Editing an antibody Fv against a DUF3617 family protein

The target, a DUF3617 family protein from Sedimenticola (possibly a single domain of it): MSVRYAMLASVLLFTMTPAAAEDMQISPGLWEVQITSKMPMLPQPTVKSMQHCFTTGQLSPDKIMENSSNCEFSDVQSSGSELNWKMSCTGHGGSMSGTGHFESAGTSMNGTLLMTMQMQGQQITMEHQWSGKRIGDCP

The starting Fv: VH: QVQLLESGAELARPGASVKLSCKASGYTFDQNYAQWVRQRPGQGLEWIGAININSGDTRYSQKFKGKATLTADTSSSTASMQLSSLASEDSAVYYCARTTPLHEYWGQGTSVTVSS VL: DIQMTQSPSSLSASLGGKVTITCKANQDLRKYVAWYQHKPGKGPRLLIYYASTLQSGISSRFSGSGSGRDYSFSISNLEPEDAATYYCLQADTTPWTFGGGTKLEIK

Predicted complex (target, then binder):
Amino acid sequence: MSVRYAMLASVLLFTMTPAAAEDMQISPGLWEVQITSKMPMLPQPTVKSMQHCFTTGQLSPDKIMENSSNCEFSDVQSSGSELNWKMSCTGHGGSMSGTGHFESAGTSMNGTLLMTMQMQGQQITMEHQWSGKRIGDCP
Amino acid sequence: QVQLLESGAELARPGASVKLSCKASGYTFDQNYAQWVRQRPGQGLEWIGAININSGDTRYSQKFKGKATLTADTSSSTASMQLSSLASEDSAVYYCARTTPLHEYWGQGTSVTVSS
Amino acid sequence: DIQMTQSPSSLSASLGGKVTITCKANQDLRKYVAWYQHKPGKGPRLLIYYASTLQSGISSRFSGSGSGRDYSFSISNLEPEDAATYYCLQADTTPWTFGGGTKLEIK
């Protein structure tokens, strides 16, 4: 009875711990990425296209957000096909907060970054929409 | 302090063209747009189009493609709209707005009258 | 072009009251909605953008809300100078589109 409860307590401790969140999965390779950035008052978004080599299939917020060393990520929730997070970034004299939501279909990926900052006493929101598609092997 | 200097009222015959202008002073900004809106008598506001003052990139409402042509002179911070092939339906007050990430400044409007 | 259905087309209200105006789009606008005040002989005046963000210098008697396809605009504690025509604008996708307008009269 006591040994059975100790084993069940140990097993319950292992089985009651949440499964570790799995990183979102993509097919490694050369990807074409399009980022559309929009600010509420501006009539035209900006569009940037680039190619990026993903050498691993596991994505996390820090791998999506290049140059993110000044950012802290929280409330990270992920599965093989979905990634959500909150973020707080600090810059020279200011801060931003935001959220990310990404979905993967393996060889394609879409996502939204929503960033909020204060400028001149007014809150500004910037939206970045990501669209990515695997186009081949890395060079 | 931003000030918009709009071109004056226009009286035109059918088939003519007119060019409206909207000059801004008192600021410089990396992202700077001009927008054009009109109101016909007894009607609501209609969005015509927008131009990026710096790049010259334009967007038009489908209704105004071929009717309106937007241009910009970055050095003078002047946006212009040419209205071509004028008809009585083009009689309206035309508004210019200048838009940045934080602010939007509107002109008081330029009247265009197309006489029959 | 995205269609904006604004209602009502006209309103009459008493001083100190509250009014609400709605706009419905034929697609998700992702909160890219602005609200304008327009008076004869004057340029349009931006009141609210991004559905609920009050423009600098605008009274907090003006407010906006909504998401998806459905958006609302309200004026509280009505004053005589609130008599105007009000427009929603979708700013999600160019070409941008105004609603049909709501003429507000103050009794």

The site centred on the target's M39–Q44 loop, with K38 just before it and the M119–E127 stretch alongside. Antibody residues are marked HC (heavy chain) or LC (light chain) and numbered sequentially along each chain; unmarked residues belong to the target. Nothing here was measured: the structures and binding effects alike are computational predictions. Each step edited the best design so far, called the reference, which stayed in place unless a variant outperformed it.

1. Next to the reference, the LC Y49->R/T53->S/W96->F variant was predicted to bind far worse. LC Y49 had lain against P40, M41 and Q122, hydrogen bonding to the last, while LC W96 had covered L42 and P43. The variant could not be placed reliably, so the responsible edit was unclear.

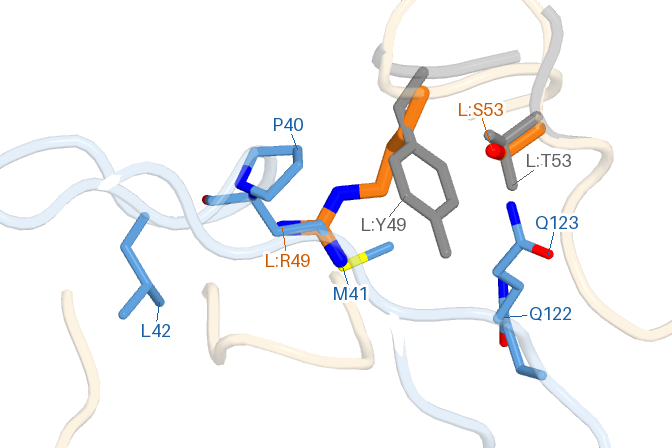
LC Y49->R/T53->S overlaid on the reference pose near P40, M41 and Q122, with old side chains gray, new ones orange and target residues blue. Dashes in these pictures mark polar contacts in a single prediction; only those that persist from model to model count as bonds in the text.

2. HC L102->F/LC W96->F was evaluated for binding, and the prediction was strongly unfavorable. HC L102 had nestled against M119 and I124, and no trustworthy pose emerged after the edits. A rigid phenyl ring may fit that patch poorly, although the ring over L42 and P43 shrank at the same time.

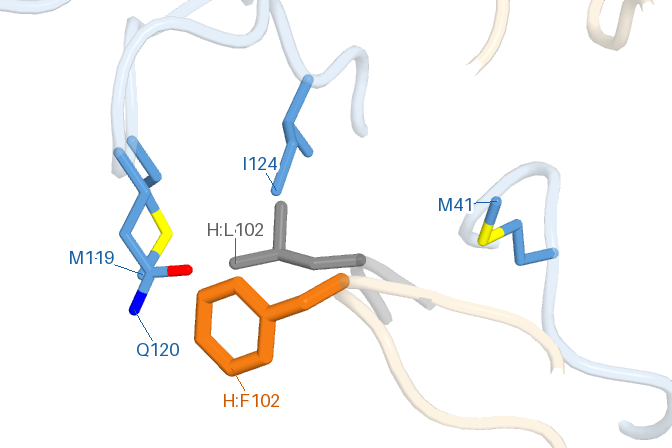
HC L102->F overlaid on the reference pose near M41, M119 and I124.

3. All told, the HC Y33->L/LC Y32->F/LC S56->D variant was expected to bind much more weakly. Its position was uncertain, but both tyrosines had been well engaged: HC Y33 along L42, P43 and Q44, and LC Y32 against K38, P40 and E127. Phenylalanine lacks the hydroxyl needed to keep the latter's hydrogen bond to E127.

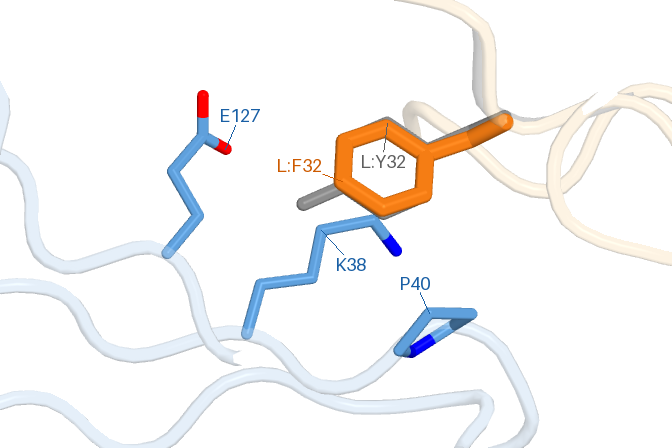
LC Y32->F overlaid on the reference pose beside K38, P40 and E127.

4. Compared with the reference, HC R59->D/HC P101->V/LC R30->Q was predicted to bind worse. Glutamine gave up the salt bridge from LC R30 to E127, aspartate only grazed Q44 where arginine had packed, and valine kept M39 while trading L42 for I124. K38 gained a salt bridge to LC D92 but lost its hydrogen bond to the LC A91 backbone. The new ion pair apparently did not cover the losses.

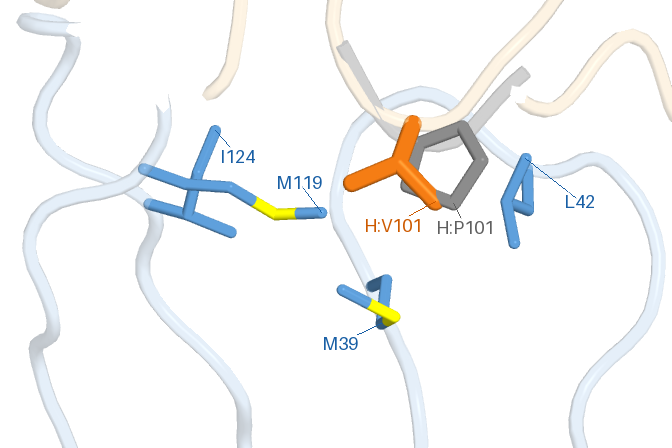
HC P101->V among M39, L42, M119 and I124.

5. For LC Y49->R/Q55->M, the computed effect on binding was favorable. Arginine gave up the packing on P40 and Q122, but kept the M41 contact and a hydrogen bond to Q122, and added one to the Q123 backbone. Methionine exchanged glutamine's hydrogen bond to Q122 for packing against M41, and HC L102 picked up Q122. A flexible donor beside a nonpolar side chain plausibly suited this mixed surface. Both edits were carried forward.

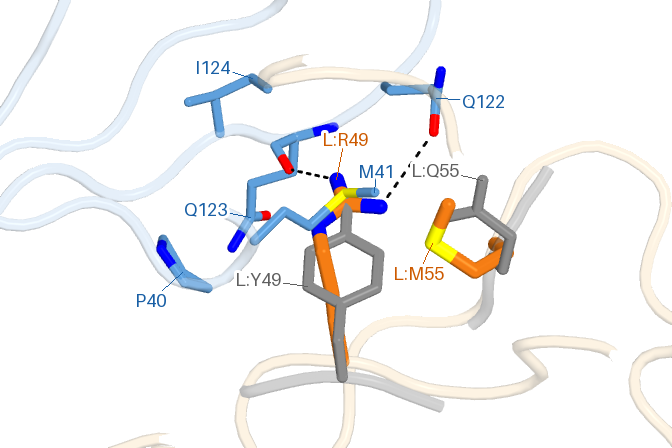
LC Y49->R/Q55->M beside P40, M41, Q122 and Q123.

6. Overall, HC D57->E/HC R59->Q/LC Y32->G was modelled as binding much more weakly. Both heavy-chain residues had contacted Q44, and glycine removed the entire side chain that had rested on K38 and P40 and bonded to E127. That deletion seemed a likely cost, though there was no dependable pose to inspect.

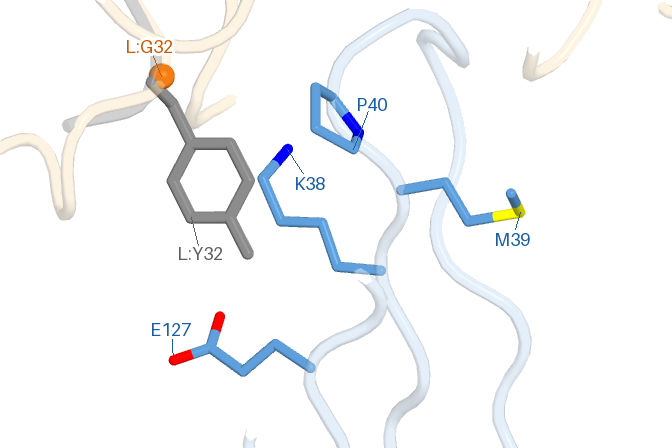
LC Y32->G overlaid on the reference pose near K38, P40 and E127.

7. Against the reference, LC R49->Y/T53->S/W96->F was predicted to bind worse. Tyrosine kept the hydrogen bonds to Q122 and Q123 and regained P40, and the LC S56 backbone bonded to Q122. However, phenylalanine held P43 without reaching L42, and HC L102 stopped packing against Q120 and Q122. The lost packing may have outweighed the gains.

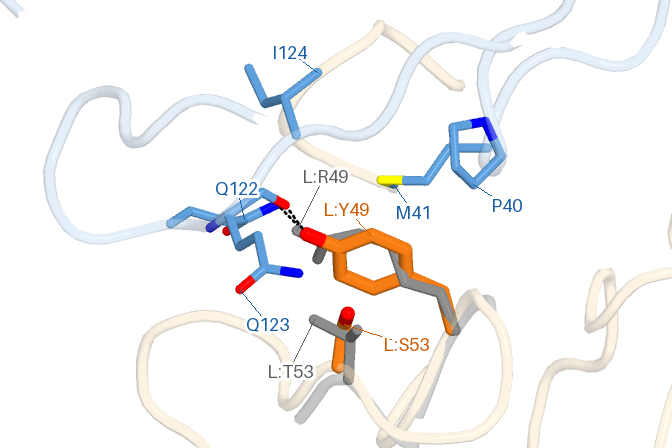
LC R49->Y/T53->S beside P40, M41, Q122 and Q123.

8. The predicted effect of HC N52->S/T99->H/L102->R was strongly unfavorable. HC T99 had touched M41, and HC L102 had sat among M119, Q120, Q122 and I124. No convincing complex resulted. Histidine may have crowded M41, or arginine may have brought a charge into a partly greasy patch.

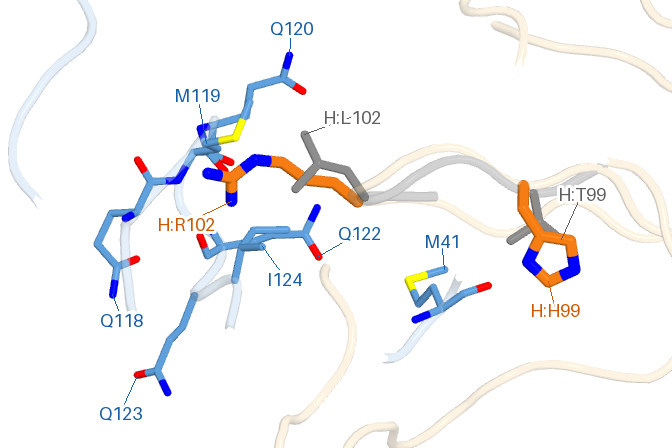
HC T99->H/L102->R overlaid on the reference pose near M41, M119, Q122 and I124.

9. In sum, HC Y33->F/HC D57->N/LC W96->Y was expected to bind far more weakly. The two aromatic swaps looked conservative, but both altered rings that had lain against L42 and P43. The binding geometry was left unresolved, so a sensitivity to the exact rings around this loop was only a guess.

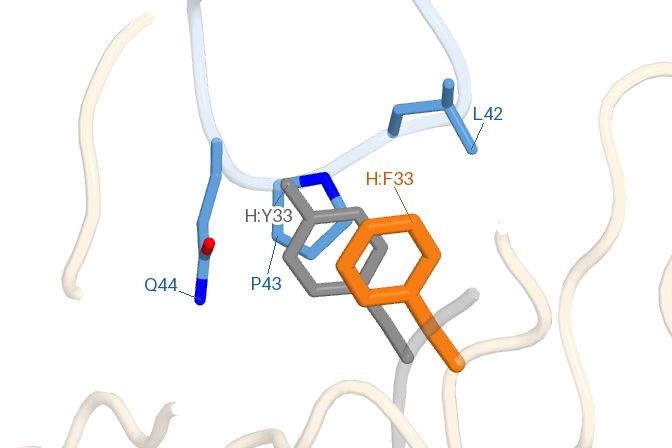
HC Y33->F beside L42, P43 and Q44.

10. Relative to the reference, HC F29->S/LC W96->F was predicted to bind far worse. The model was too uncertain to read. LC W96 had covered L42 and P43, whereas HC F29 had made no consistent target contact. A phenylalanine there commonly supports CDR-H1 from within, so serine may have loosened that loop.

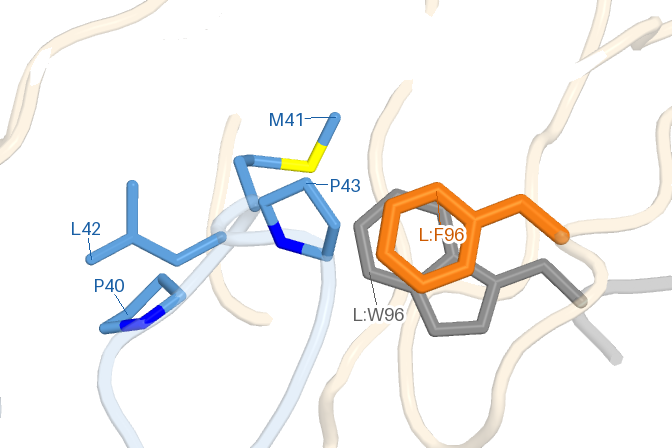
LC W96->F beside P40, M41, L42 and P43.

11. When HC N32->D/HC D57->N/LC D92->L was evaluated, the prediction was favorable. HC position 57 and LC position 92 kept their hydrogen bonds to Q44 and K38, respectively, both made through the antibody backbone, while HC position 32 stayed off the target. HC Q35 gained packing against P43, and HC L102 lost its packing against Q122. These small shifts did not readily explain the gain. All three edits entered the reference.

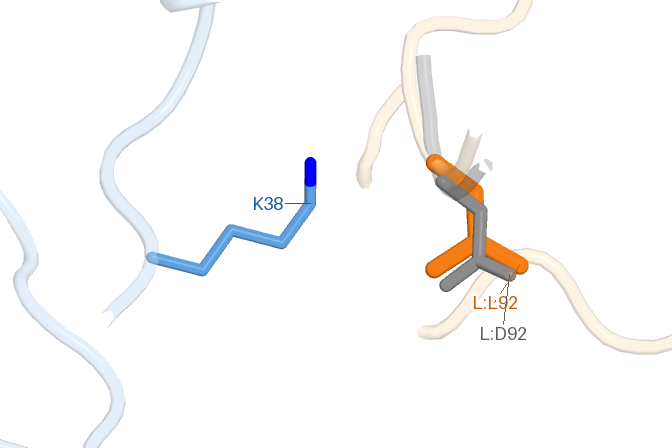
LC D92->L next to K38.

12. All told, HC Y33->F/HC T58->A/LC L92->D was computed to bind much more weakly. In the reference, HC Y33 had hydrogen bonded to the Q44 backbone as well as lining L42, P43 and Q44. Losing its hydroxyl was a plausible cause, consistent with step 9, but the variant had no settled pose and carried other edits.

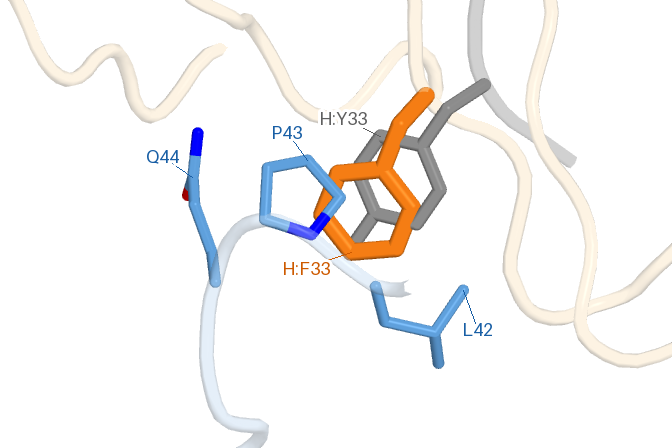
HC Y33->F with L42, P43 and Q44.

13. Next to the reference, HC Q31->L/LC Y32->G/LC Y50->M was predicted to bind far worse. HC Q31 had touched L42, and both light-chain tyrosines had pressed on P40, with LC Y32 also engaging K38 and E127 and LC Y50 reaching T125. Removing both rings probably left P40 poorly supported, though no reliable model showed this.

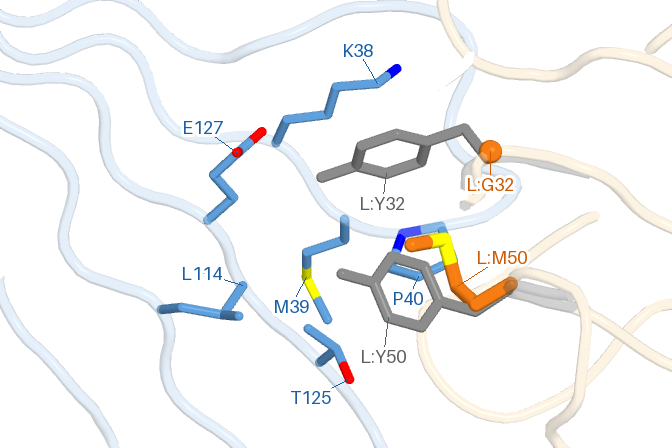
LC Y32->G/Y50->M overlaid on the reference pose near K38, P40, T125 and E127.

14. For HC S55->T/LC L89->V/LC W96->F, the computed effect was favorable. Phenylalanine kept M41 and P43 but released L42, valine only brushed M41 as leucine had, and threonine made no lasting contact. Elsewhere, new packing joined LC Y36 to M41, LC R49 to P40 and HC L102 to Q122, although those last two antibody residues lost their hydrogen bonds to Q122. Since LC W96->F had also appeared in losing variants, its value seemed to depend on context; perhaps the two smaller side chains together let the target loop settle deeper. All three edits were kept.

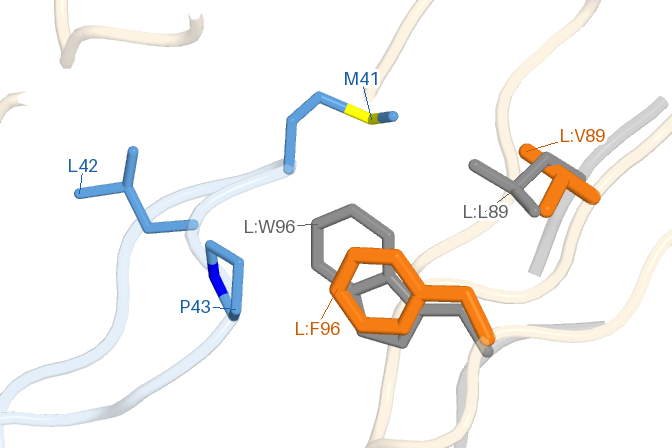
LC L89->V/W96->F around M41, L42 and P43.

15. Taken together, HC D30->E/LC R49->Y/LC T53->S was expected to weaken binding greatly. Tyrosine preserved arginine's contacts and even added a hydrogen bond to Q122, but serine lost threonine's packing on Q123. M41 gained LC M55 while parting from LC A34 and LC Y36, and HC L102 lost Q122. A less snug seat for M41 may have contributed.

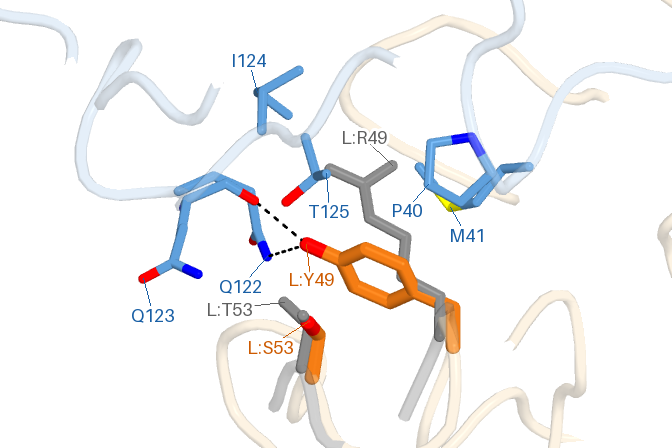
LC R49->Y/T53->S near P40, M41, Q122 and Q123.

16. Compared with the reference, HC N57->Y/LC A91->Y was predicted to bind far worse. HC N57 had only skimmed Q44, but LC A91 had touched M41 and bonded to K38 through its backbone. The variant could not be positioned with confidence; a tyrosine may simply have been too large for the alanine's place.

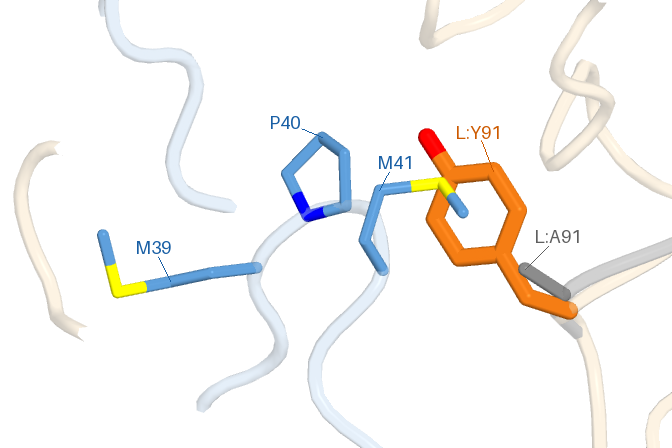
LC A91->Y overlaid on the reference pose beside M39, P40 and M41.

17. LC R49->Y/M55->Q/V89->L was evaluated for binding, and the prediction was unfavorable. Tyrosine again added a hydrogen bond to Q122, but glutamine scarcely reached that residue where methionine had packed against it, and LC F96 lost M41. As in step 15, the extra hydrogen bond apparently did not repay the lost packing.

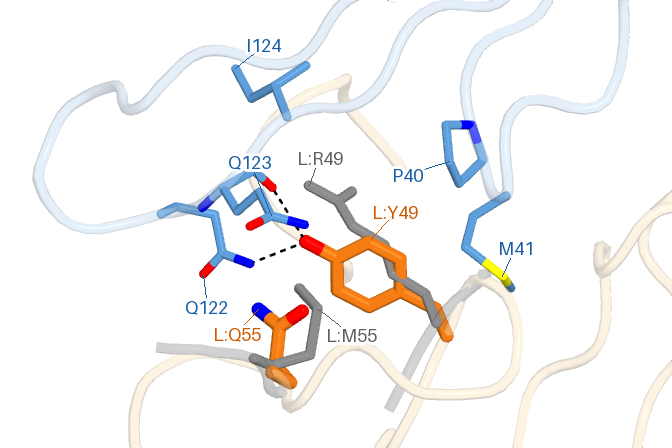
LC R49->Y/M55->Q beside P40, M41, Q122 and Q123.

The best design came from step 14. It carried HC N32->D/S55->T/D57->N and LC Y49->R/Q55->M/L89->V/D92->L/W96->F, and was predicted to bind far better than the starting Fv, with a confidently modelled interface.

Its sequence: VH: QVQLLESGAELARPGASVKLSCKASGYTFDQDYAQWVRQRPGQGLEWIGAININTGNTRYSQKFKGKATLTADTSSSTASMQLSSLASEDSAVYYCARTTPLHEYWGQGTSVTVSS VL: DIQMTQSPSSLSASLGGKVTITCKANQDLRKYVAWYQHKPGKGPRLLIRYASTLMSGISSRFSGSGSGRDYSFSISNLEPEDAATYYCVQALTTPFTFGGGTKLEIK

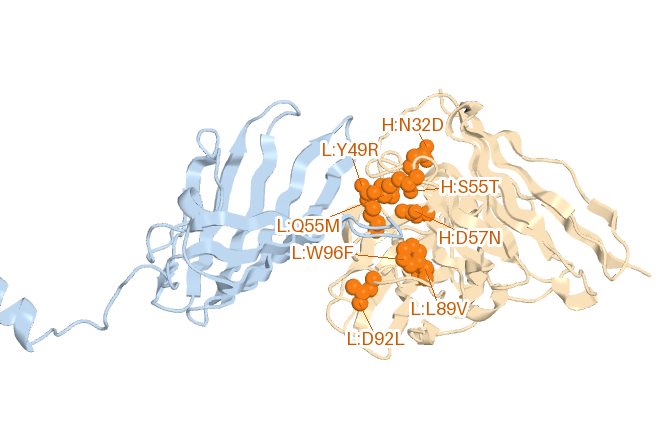
The whole final complex, with the target pale blue, the antibody pale orange and side chains that differ from the start as orange spheres.

The predictions favored a close, largely nonpolar fit around the target's M39–Q44 loop. Tyrosines at LC 32 and LC 50 supported P40, and another at HC 33 lined L42 through Q44. M41 sat among small residues (HC T99, LC A34, LC A91) together with LC Y36, LC R49 and LC F96, the phenylalanine being favored only in the combination that included LC V89. On the neighbouring stretch, the preferred set was leucine at HC 102 against M119 and I124, arginine at LC 49 bonding to the Q123 backbone, threonine at LC 53 against Q123 and methionine at LC 55 against Q122. LC R30 and the LC Y32 hydroxyl paired with E127, while the backbone of LC 91 and LC 92 held K38.

The predictions disfavored variants that replaced the tyrosines at HC 33, LC 32 or LC 50, put bulk at HC 99 or LC 91, placed a ring or a charge at HC 102, broke the E127 salt bridge, or restored tyrosine at LC 49. Because every step combined edits, these preferences for individual positions remain inferences.